Antibody Fv variants against a Mesorhizobium DUF6894 domain-containing protein

The starting design is an antibody Fv with no reliably predicted position on its target, a DUF6894 domain-containing protein from Mesorhizobium. All structures and binding outcomes described here are computed, not measured.

Target sequence: MPVFFFDIQDGKTRSPDTEGTEYLGIAEAQADAIRMLVAIAQDEWHDGVKSALAVQVYDDKHRPVVAAKIDCAVTVYDGPLRAN

Starting design: VH: QVQLVESGGGVVRPGRSLRLSCAASGFTISNYDMNWVRQAPGKGLEWVAYISGTFGWIYYRDSVKGRFTISRDDSKNTLYLQMNSLRTEDTAVYYCAREPLIRPGLRVDEDDGEVWGLGTTVTVSS VL: DIVMTQSPLSLSVTPGEPASISCRSSQSLEEKIFEIYLDWYLQKPGHSPQLLIYLVSNRASGVPDRFSGSGSGTEYTLKISRVEAEDVGVYYCMQSDSNIVTFGQGTKLEIK

Predicted complex (target, then binder):
């Protein structure tokens, strides 16, 4: 089965995967990349907003084959709603 | 023959603007994370701005936020730093730098190593 | 911002002797799943900076094995096992573990 490698990025901080993981194909690797992003965001964004989290998936020839990101933005509206 | 060449430095009065350019050759600039780093005369290195290769995320040091804008033109393979409202404390040599890229699953790759230009001098004086 | 504090700021070394430069961060650079983005640079007189060590302990291409890096948490060290004449210059640690990059003040290495 093909092997894929993950490079997870939180802002400038990266976690390049050195071991790789076997998948049935690129679609399965992509699905797992997305699950990783969601899980990391859920664990790390509980106290505040981090603006950027991403993953690149590389194939066994070390070529990028998938890029995915997750962004969260918060707008806090100030003042009374319709004081009329 | 990976190379970065800065240009656009000069002598200007406070409050004026300059645009620095950094032309890349031997590699595709949008594949790498890029930085502007400056060094005032006789002082240490000071990071200025960053742009992510793949995701386009942009970060600035606090003292330049709102005054400086990092950008790139992928069709020209060139990184820019637009510097507005210049202050005397912005006087420095400005370096363009490519961050090293560690591709997952590779142990060593010289072609993804760091690259620095020779710098361009910006002098802000009244 | 993470403040990086280098010690010593100046170092005078007899050729062939070891040298050690420390770098302290104002907060831990460790992450659960992320690498520690702590690098060391050398700026030789009249030159652009050059990368020596990345990710705490990995030598950049072409860097002699007499250079080594180590550390964790808030404490990081660059060691030169035997200083040579070409090692003269200013050494900087740099963190990019946050969205803001910061350098240490620099350590000037000279030959006695």
């Amino acid at each position: 089965m093909p092997v894929f490698f993950f490079d997870i990025q939180d802002g400038k901080t990266r976690s390049p995967d050195t071991e790789g993981t076997e998948y049935l194909g690129i679609a399965e690797a992509q699905a797992d990349a997305i699950r990783m992003l969601v899980a990391i965001a859920q664990d790390e964004w509980h106290d505040g907003v981090k603006s950027a989290l991403a993953v690149q998936v590389y194939d066994d020839k070390h070529r990028p084959v998938v890029a995915a990101k997750i962004d969260c933005a918060v707008t806090v509206y100030d003042g009374p709603l319709r004081a009329n | 023959q990976v190379q970065l060449v800065e240009s656009g430095g000069g002598v200007v009065r406070p409050g004026r603007s300059l645009r620095l350019s950094c032309a890349a050759s031997g590699f595709t600039i949008s594949n790498y994370d890029m930085n502007w780093v400056r060094q005032a005369p006789g002082k240490g290195l000071e990071w200025v701005a960053y742009i992510s290769g793949t995701f386009g995320w942009i970060y600035y040091r606090d003292s330049v936020k709102g005054r400086f804008t990092i950008s790139r033109d992928d069709s020209k393979n060139t990184l820019y730093l637009q510097m507005n409202s210049l202050r005397t404390e912005d006087t420095a040599v400005y370096y363009c730098a490519r961050e090293p890229l560690i591709r997952p699953g590779l142990r060593v790759d010289e072609d993804d190593g760091e690259v620095w230009g020779l710098g361009t001098t910006v002098t802000v004086s009244s | 911002d993470i403040v990086m504090t280098q010690s010593p700021l100046s170092l005078s070394v007899t050729p062939g002797e070891p040298a050690s430069i420390s770098c302290r961060s104002s907060q831990s650079l460790e992450e659960k799943i992320f690498e520690i983005y702590l690098d060391w640079y050398l700026q030789k007189p009249g030159h652009s900076p050059q990368l020596l060590i990345y990710l705490v302990s990995n030598r950049a291409s072409g860097v002699p094995d007499r250079f080594s890096g180590s550390g964790s948490g808030t404490e990081y060290t660059l060691k030169i096992s035997r200083v040579e004449a070409e090692d003269v210059g200013v050494y900087y640690c740099m963190q990019s573990d946050s969205n803001i990059v910061t350098f240490g003040q620099g350590t000037k290495l000279e030959i006695k």

Binder residues carry the prefix H: for the heavy chain or L: for the light chain, and target residues carry none. Numbering is sequential along each chain. Each design is made from, and compared with, the best one so far, called the template.

Design 1 has proline in place of H:Phe55 in CDR-H2 and threonine in place of H:Gly105 in CDR-H3, neither of which has assignable contacts in the template. Predicted affinity decreases. Both changes restrict the backbone, but the binder's placement remains uncertain, so no contact explains the loss.

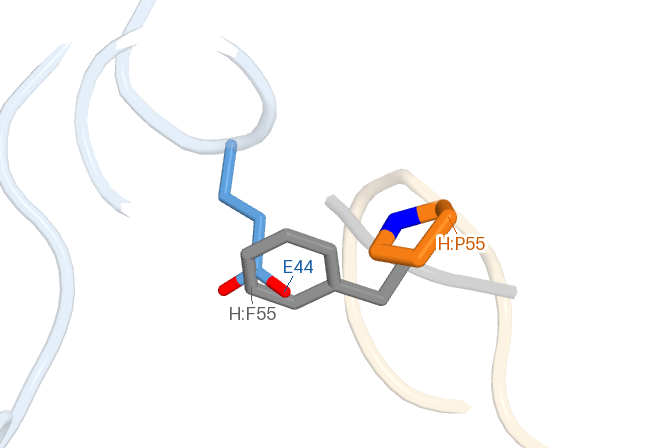
Proline in place of H:Phe55, overlaid and shown with Glu44; in close-ups the old side chain is gray, the new one orange and target residues blue. Throughout, dashed lines are the polar contacts of just the one model drawn; the text goes by what most predictions agree on, which may be fewer bonds.

Design 2 puts methionine in place of H:Leu106 in CDR-H3, whose partners are likewise unknown. Predicted affinity is essentially unchanged, and the template stays. The exchange keeps a similarly sized hydrophobic side chain, and the binding mode is still unresolved.

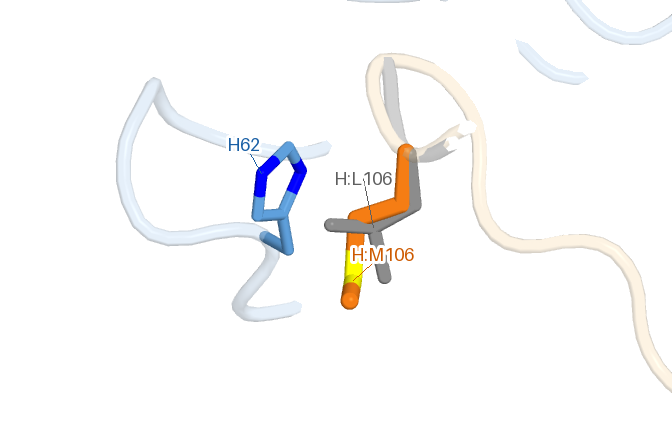
Methionine in place of H:Leu106, with His62.

Design 3 combines phenylalanine in place of H:Trp57 in CDR-H2 with threonine in place of L:Ile100 in CDR-L3, again without known starting contacts. Predicted affinity increases, and this becomes the template. The binder now has a defined position: H:Phe57 lies against Gln9, Ala52, Leu53, Ala54 and Lys69, and the backbone of L:Thr100 hydrogen-bonds to Lys12. The smaller ring may fit better against the target's strands, although either change could be responsible.

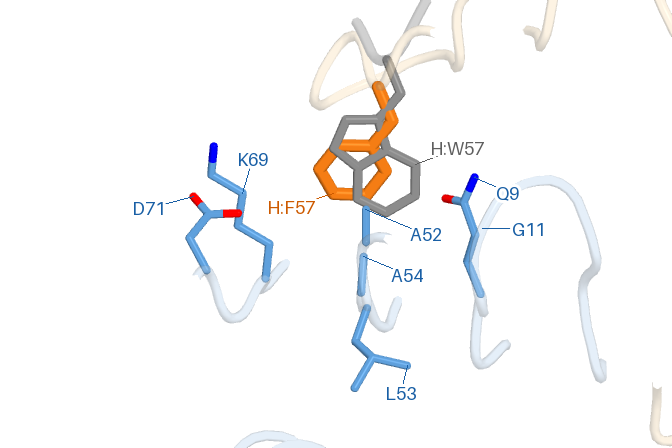
Phenylalanine in place of H:Trp57, with Gln9, Ala52, Leu53, Ala54 and Lys69.

Design 4 has serine in place of L:Val101, a CDR-L3 residue that rests against Lys12. This single change increases predicted affinity and is kept. The serine hydrogen-bonds to Lys12 and L:Ser98 meets Asp10, while the backbones of L:Asp97 and L:Thr100 release Lys12. A small hydroxyl side chain probably suits the charged lysine better than a branched hydrocarbon does.

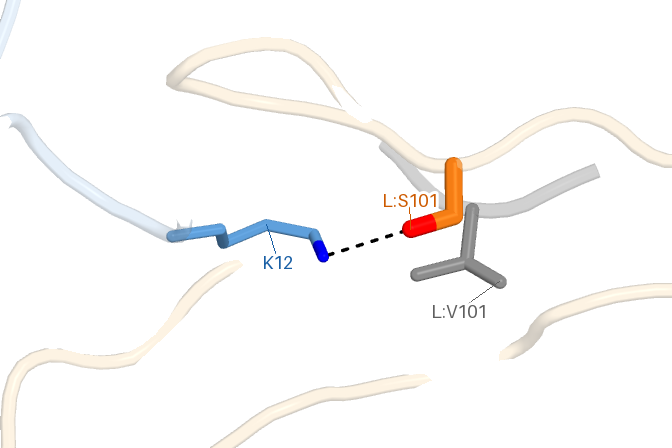
Serine in place of L:Val101, with Lys12.

Design 5 alters CDR-L1, with tyrosine in place of L:Ile33 and aspartate in place of L:Phe34. The isoleucine's backbone bonds to Ser15, and the phenylalanine covers Ile8, Gln9, Asp10, Arg14 and Ser15. Predicted affinity increases, and both changes are carried forward. L:Asp34 makes no lasting contact, but L:Tyr33 lies over Ile8, Asp10 and Ser15 and hydrogen-bonds to Asp10. L:Lys32 gains salt bridges to Asp10 and Glu44, and L:Ser98 bonds to the Asp10 backbone. Shifting the aromatic ring along the loop may preserve packing while letting polar partners reach this acidic patch.

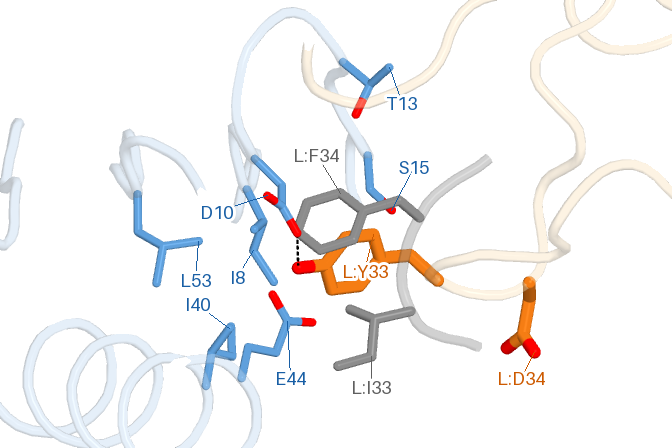
Tyrosine in place of L:Ile33 and aspartate in place of L:Phe34, with Ile8, Asp10, Ser15 and Glu44.

Design 6 has methionine in place of H:Ile102 and threonine in place of H:Pro104, both in CDR-H3. The isoleucine touches Pro16; the proline sits among Phe5, Asp7, Pro16, Asp17 and Tyr58, its backbone bonded to His62. Predicted affinity decreases sharply. The methionine finds no stable partner, the threonine meets only Arg14, and H:Gly105 loses its backbone bond to Asp17. The loop seems to slip from its seat, perhaps for want of the rigid proline ring.

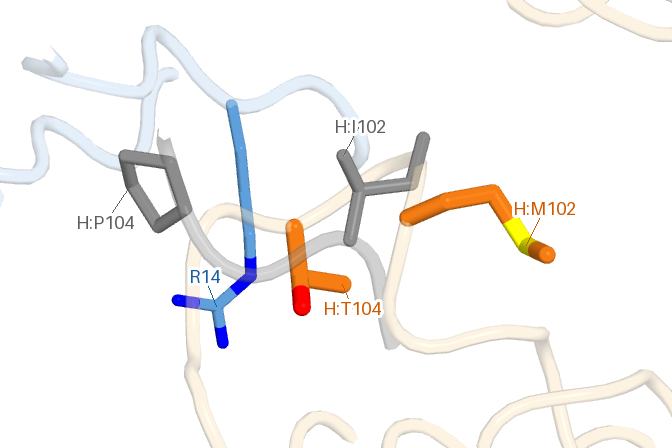
Threonine in place of H:Pro104 and methionine in place of H:Ile102, overlaid and shown with Arg14.

In design 7, CDR-H2 takes isoleucine in place of H:Ser52, which grazes Gln9 and Arg14, and glutamate in place of H:Thr54, which hydrogen-bonds to Gln56. A large decrease in predicted affinity follows. The isoleucine contacts Gln9 and the glutamate Ala67, but H:Tyr50 loses its bond to Gln9, and H:Phe57 leaves Gln9 and Ala54. The larger side chains may displace their neighbors.

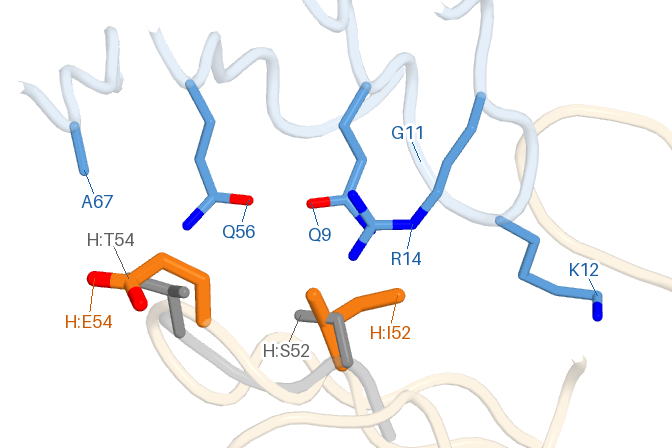
Isoleucine in place of H:Ser52 and glutamate in place of H:Thr54, with Gln9, Arg14, Gln56 and Ala67.

Design 8 carries arginine in place of H:Tyr50 in CDR-H2 and leucine in place of L:Tyr37 in CDR-L1. H:Tyr50 bonds to Gln9 and flanks Lys12, while L:Tyr37 lies along Thr13 and Arg14 and bonds to the latter's backbone. Predicted affinity decreases greatly, and the binder can no longer be placed reliably. Losing both rings and their hydroxyls, or bringing a positive charge near Lys12, could account for this.

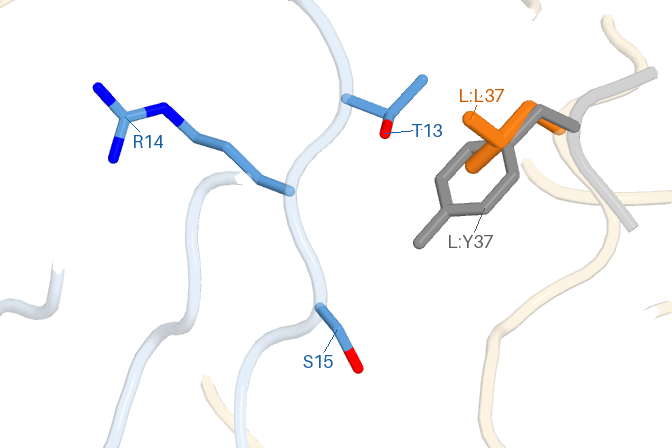
Leucine in place of L:Tyr37, overlaid and shown with Thr13, Arg14 and Ser15.

Design 9 puts aspartate in place of both H:Ser52, at the edge of Gln9 and Arg14, and H:Phe57, on the patch around Ala54 and Lys69. Predicted affinity holds about level, so the template stands. H:Asp52 remains peripheral, H:Asp57 forms a salt bridge to Lys69, and H:Arg103 forms one to Asp7. These charge pairs may offset the lost ring and reduced packing by H:Pro104.

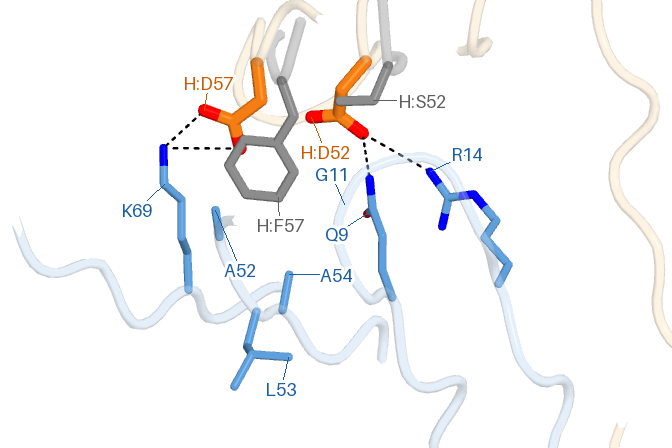
Aspartate in place of H:Phe57 and H:Ser52, with Gln9, Arg14, Ala54 and Lys69.

Design 10 has aspartate in place of H:Tyr50, the partner of Gln9 and Lys12, and threonine in place of H:Leu106, which leans on His62. The pair decreases predicted affinity. The threonine still touches His62, and the aspartate forms a salt bridge to Lys12. However, the bond to Gln9 disappears, as do those from H:Tyr59 to Ala52 and from L:Ser98 to Asp10. The new charge pair apparently cannot replace this network.

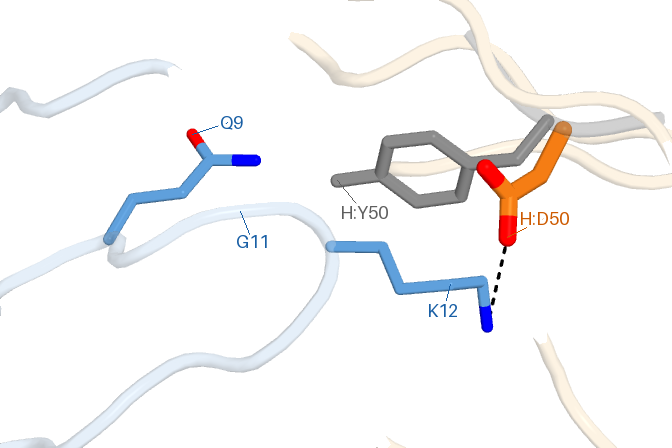
Aspartate in place of H:Tyr50, with Gln9, Gly11 and Lys12.

Design 11 uses arginine in place of L:Lys32, which bridges Asp10 and Glu44, and valine in place of L:Tyr37, beside Thr13 and Arg14. There is little difference in predicted affinity, and neither change is kept. Arginine preserves the salt bridges, whereas valine reaches only Thr13. Unless the arginine masks a loss, this tyrosine seems replaceable, which points toward the H:Tyr50 change as the likelier cause in design 8.

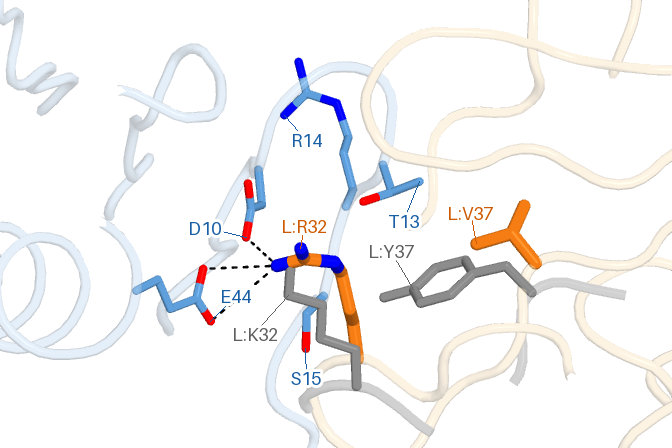
Arginine in place of L:Lys32 and valine in place of L:Tyr37, with Asp10, Thr13, Arg14 and Glu44.

Design 12 has tryptophan in place of L:Asn99, a CDR-L3 residue that only brushes Lys12, Lys50 and Ser51. Predicted affinity decreases. The tryptophan also stays marginal, while H:Thr54 loses its bond to Gln56 and H:Pro104 trades packing on Asp7 and Pro16 for His62. The bulky ring may shift the binder without adding useful contact of its own.

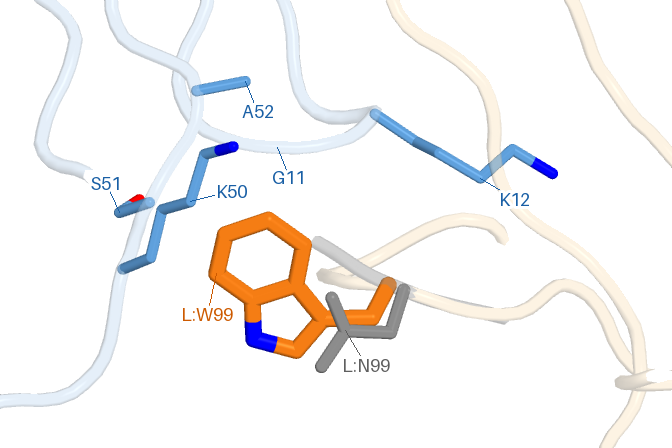
Tryptophan in place of L:Asn99, with Gly11, Lys12, Lys50 and Ser51.

Design 13 pairs phenylalanine in place of H:Leu106, against His62, with aspartate in place of L:Ser96, which skims Lys12 and Thr13 from CDR-L3. The result is a decrease in predicted affinity. The phenylalanine retains His62 and the aspartate forms a salt bridge to Lys12, but L:Lys32 loses Glu44 and L:Ser98 loses its bonds to Asp10. As in design 10, an acid beside Lys12 may disturb more than it adds.

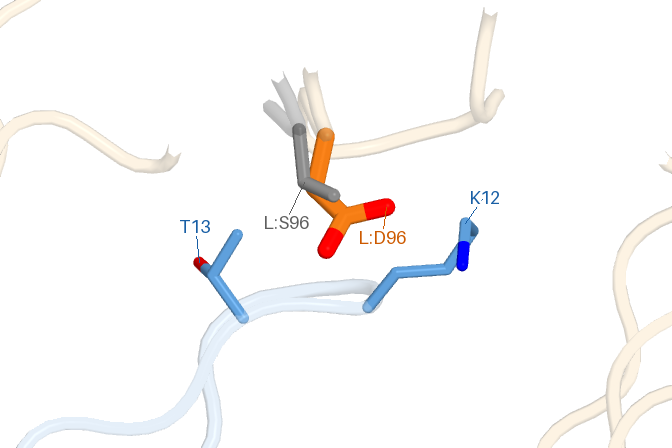
Aspartate in place of L:Ser96, with Lys12 and Thr13.

Design 14 has phenylalanine in place of L:Glu35 in CDR-L1 and proline in place of L:Ser98 in CDR-L3. The glutamate has no consistent partner; the serine hydrogen-bonds to Asp10 and, backbone to backbone, to Lys12. Predicted affinity increases, giving a new template. L:Phe35 covers Ser15 and Pro16, while L:Pro98 rests on Asp10 and keeps the Lys12 bond. H:Leu106 takes over Pro16 from H:Pro104, H:Arg107 bonds to His62, and H:Thr54 releases Gln56. Added nonpolar contact and a stiffer loop may both contribute.

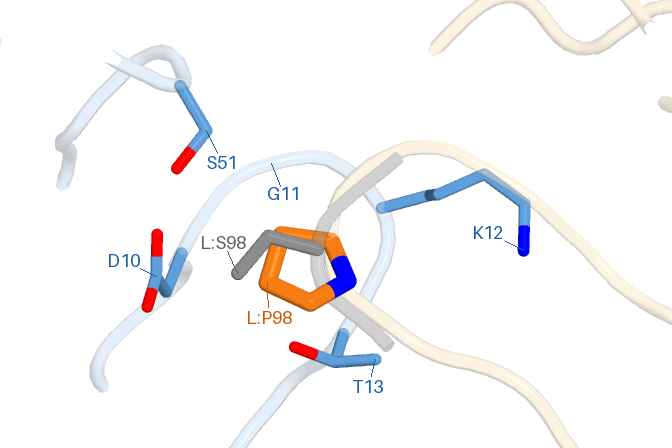
Proline in place of L:Ser98, with Asp10, Gly11 and Lys12.

Design 15 puts lysine in place of H:Tyr59 in CDR-H2 and valine in place of H:Leu106. The tyrosine lies against Gly11 and Lys12 and bonds to the Ala52 backbone, and the leucine touches Pro16. Predicted affinity decreases steeply, and no dependable binding mode remains. Exchanging a ring for a positive charge beside Lys12 is a plausible cause, though the shorter valine may share in it.

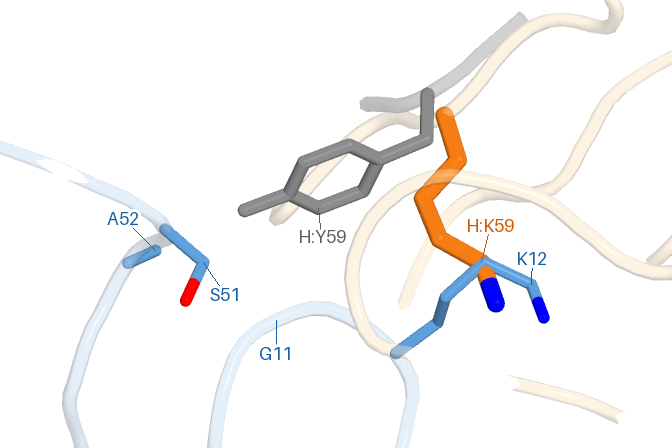
Lysine in place of H:Tyr59, overlaid and shown with Gly11, Lys12, Ser51 and Ala52.

Design 16 has glutamate in place of H:Asp33, the CDR-H1 salt-bridge partner of Arg14, and threonine in place of L:Ser101, which bonds to Lys12. Predicted affinity decreases by a wide margin. Both interactions survive, although H:Ile102 leaves Pro16 and L:Tyr37 loses a bond to Ser15. The contacts do not fully explain so large a drop; these sites may have little room for an extra carbon.

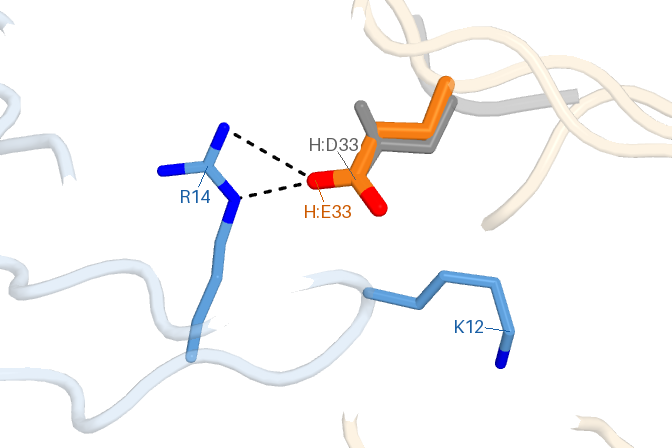
Glutamate in place of H:Asp33, with Lys12 and Arg14.

The best of the series is design 14, which also carries the changes from designs 3, 4 and 5. Its interface is confidently modelled, and its predicted affinity is far above that of the start.

Final design: VH: QVQLVESGGGVVRPGRSLRLSCAASGFTISNYDMNWVRQAPGKGLEWVAYISGTFGFIYYRDSVKGRFTISRDDSKNTLYLQMNSLRTEDTAVYYCAREPLIRPGLRVDEDDGEVWGLGTTVTVSS VL: DIVMTQSPLSLSVTPGEPASISCRSSQSLEEKYDFIYLDWYLQKPGHSPQLLIYLVSNRASGVPDRFSGSGSGTEYTLKISRVEAEDVGVYYCMQSDPNTSTFGQGTKLEIK

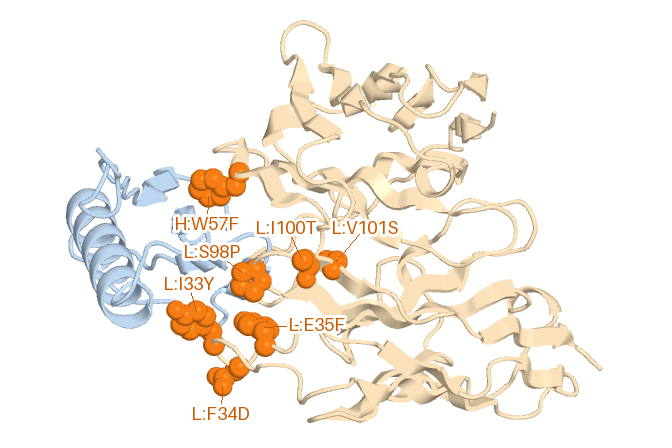
The whole final complex, with the target pale blue, the binder pale orange and side chains that differ from the start as orange spheres.

The predictions favor a binder that surrounds the target's strands and turn from Ile8 to Pro16. Lys12 is best served by the aromatic rings of framework H:Trp47, H:Tyr50 and H:Tyr59, the small hydroxyl side chain of L:Ser101 and the backbone of L:Pro98. Charges pair up nearby, with H:Asp33 facing Arg14 and L:Lys32, or an arginine there, facing Asp10 and Glu44. The rings of L:Tyr33 and L:Phe35 cover Ile8, Ser15 and Pro16, and those of H:Phe55 and H:Phe57 cover the surface around Ala54 and Lys69. CDR-H3 adds nonpolar packing, with H:Ile102 and H:Leu106 on Pro16 and H:Pro104 on Phe5, Tyr58 and His62.

H:Phe57 and L:Tyr37 appear to allow alternatives. The predictions disfavor charged replacements for the tyrosines around Lys12, bulk at L:Asn99, branched side chains at H:Ser52 or L:Ser101, a longer acid at H:Asp33, and disruption of H:Ile102 and H:Pro104. Most of these cautions rest on paired changes, so the share of each position remains an inference.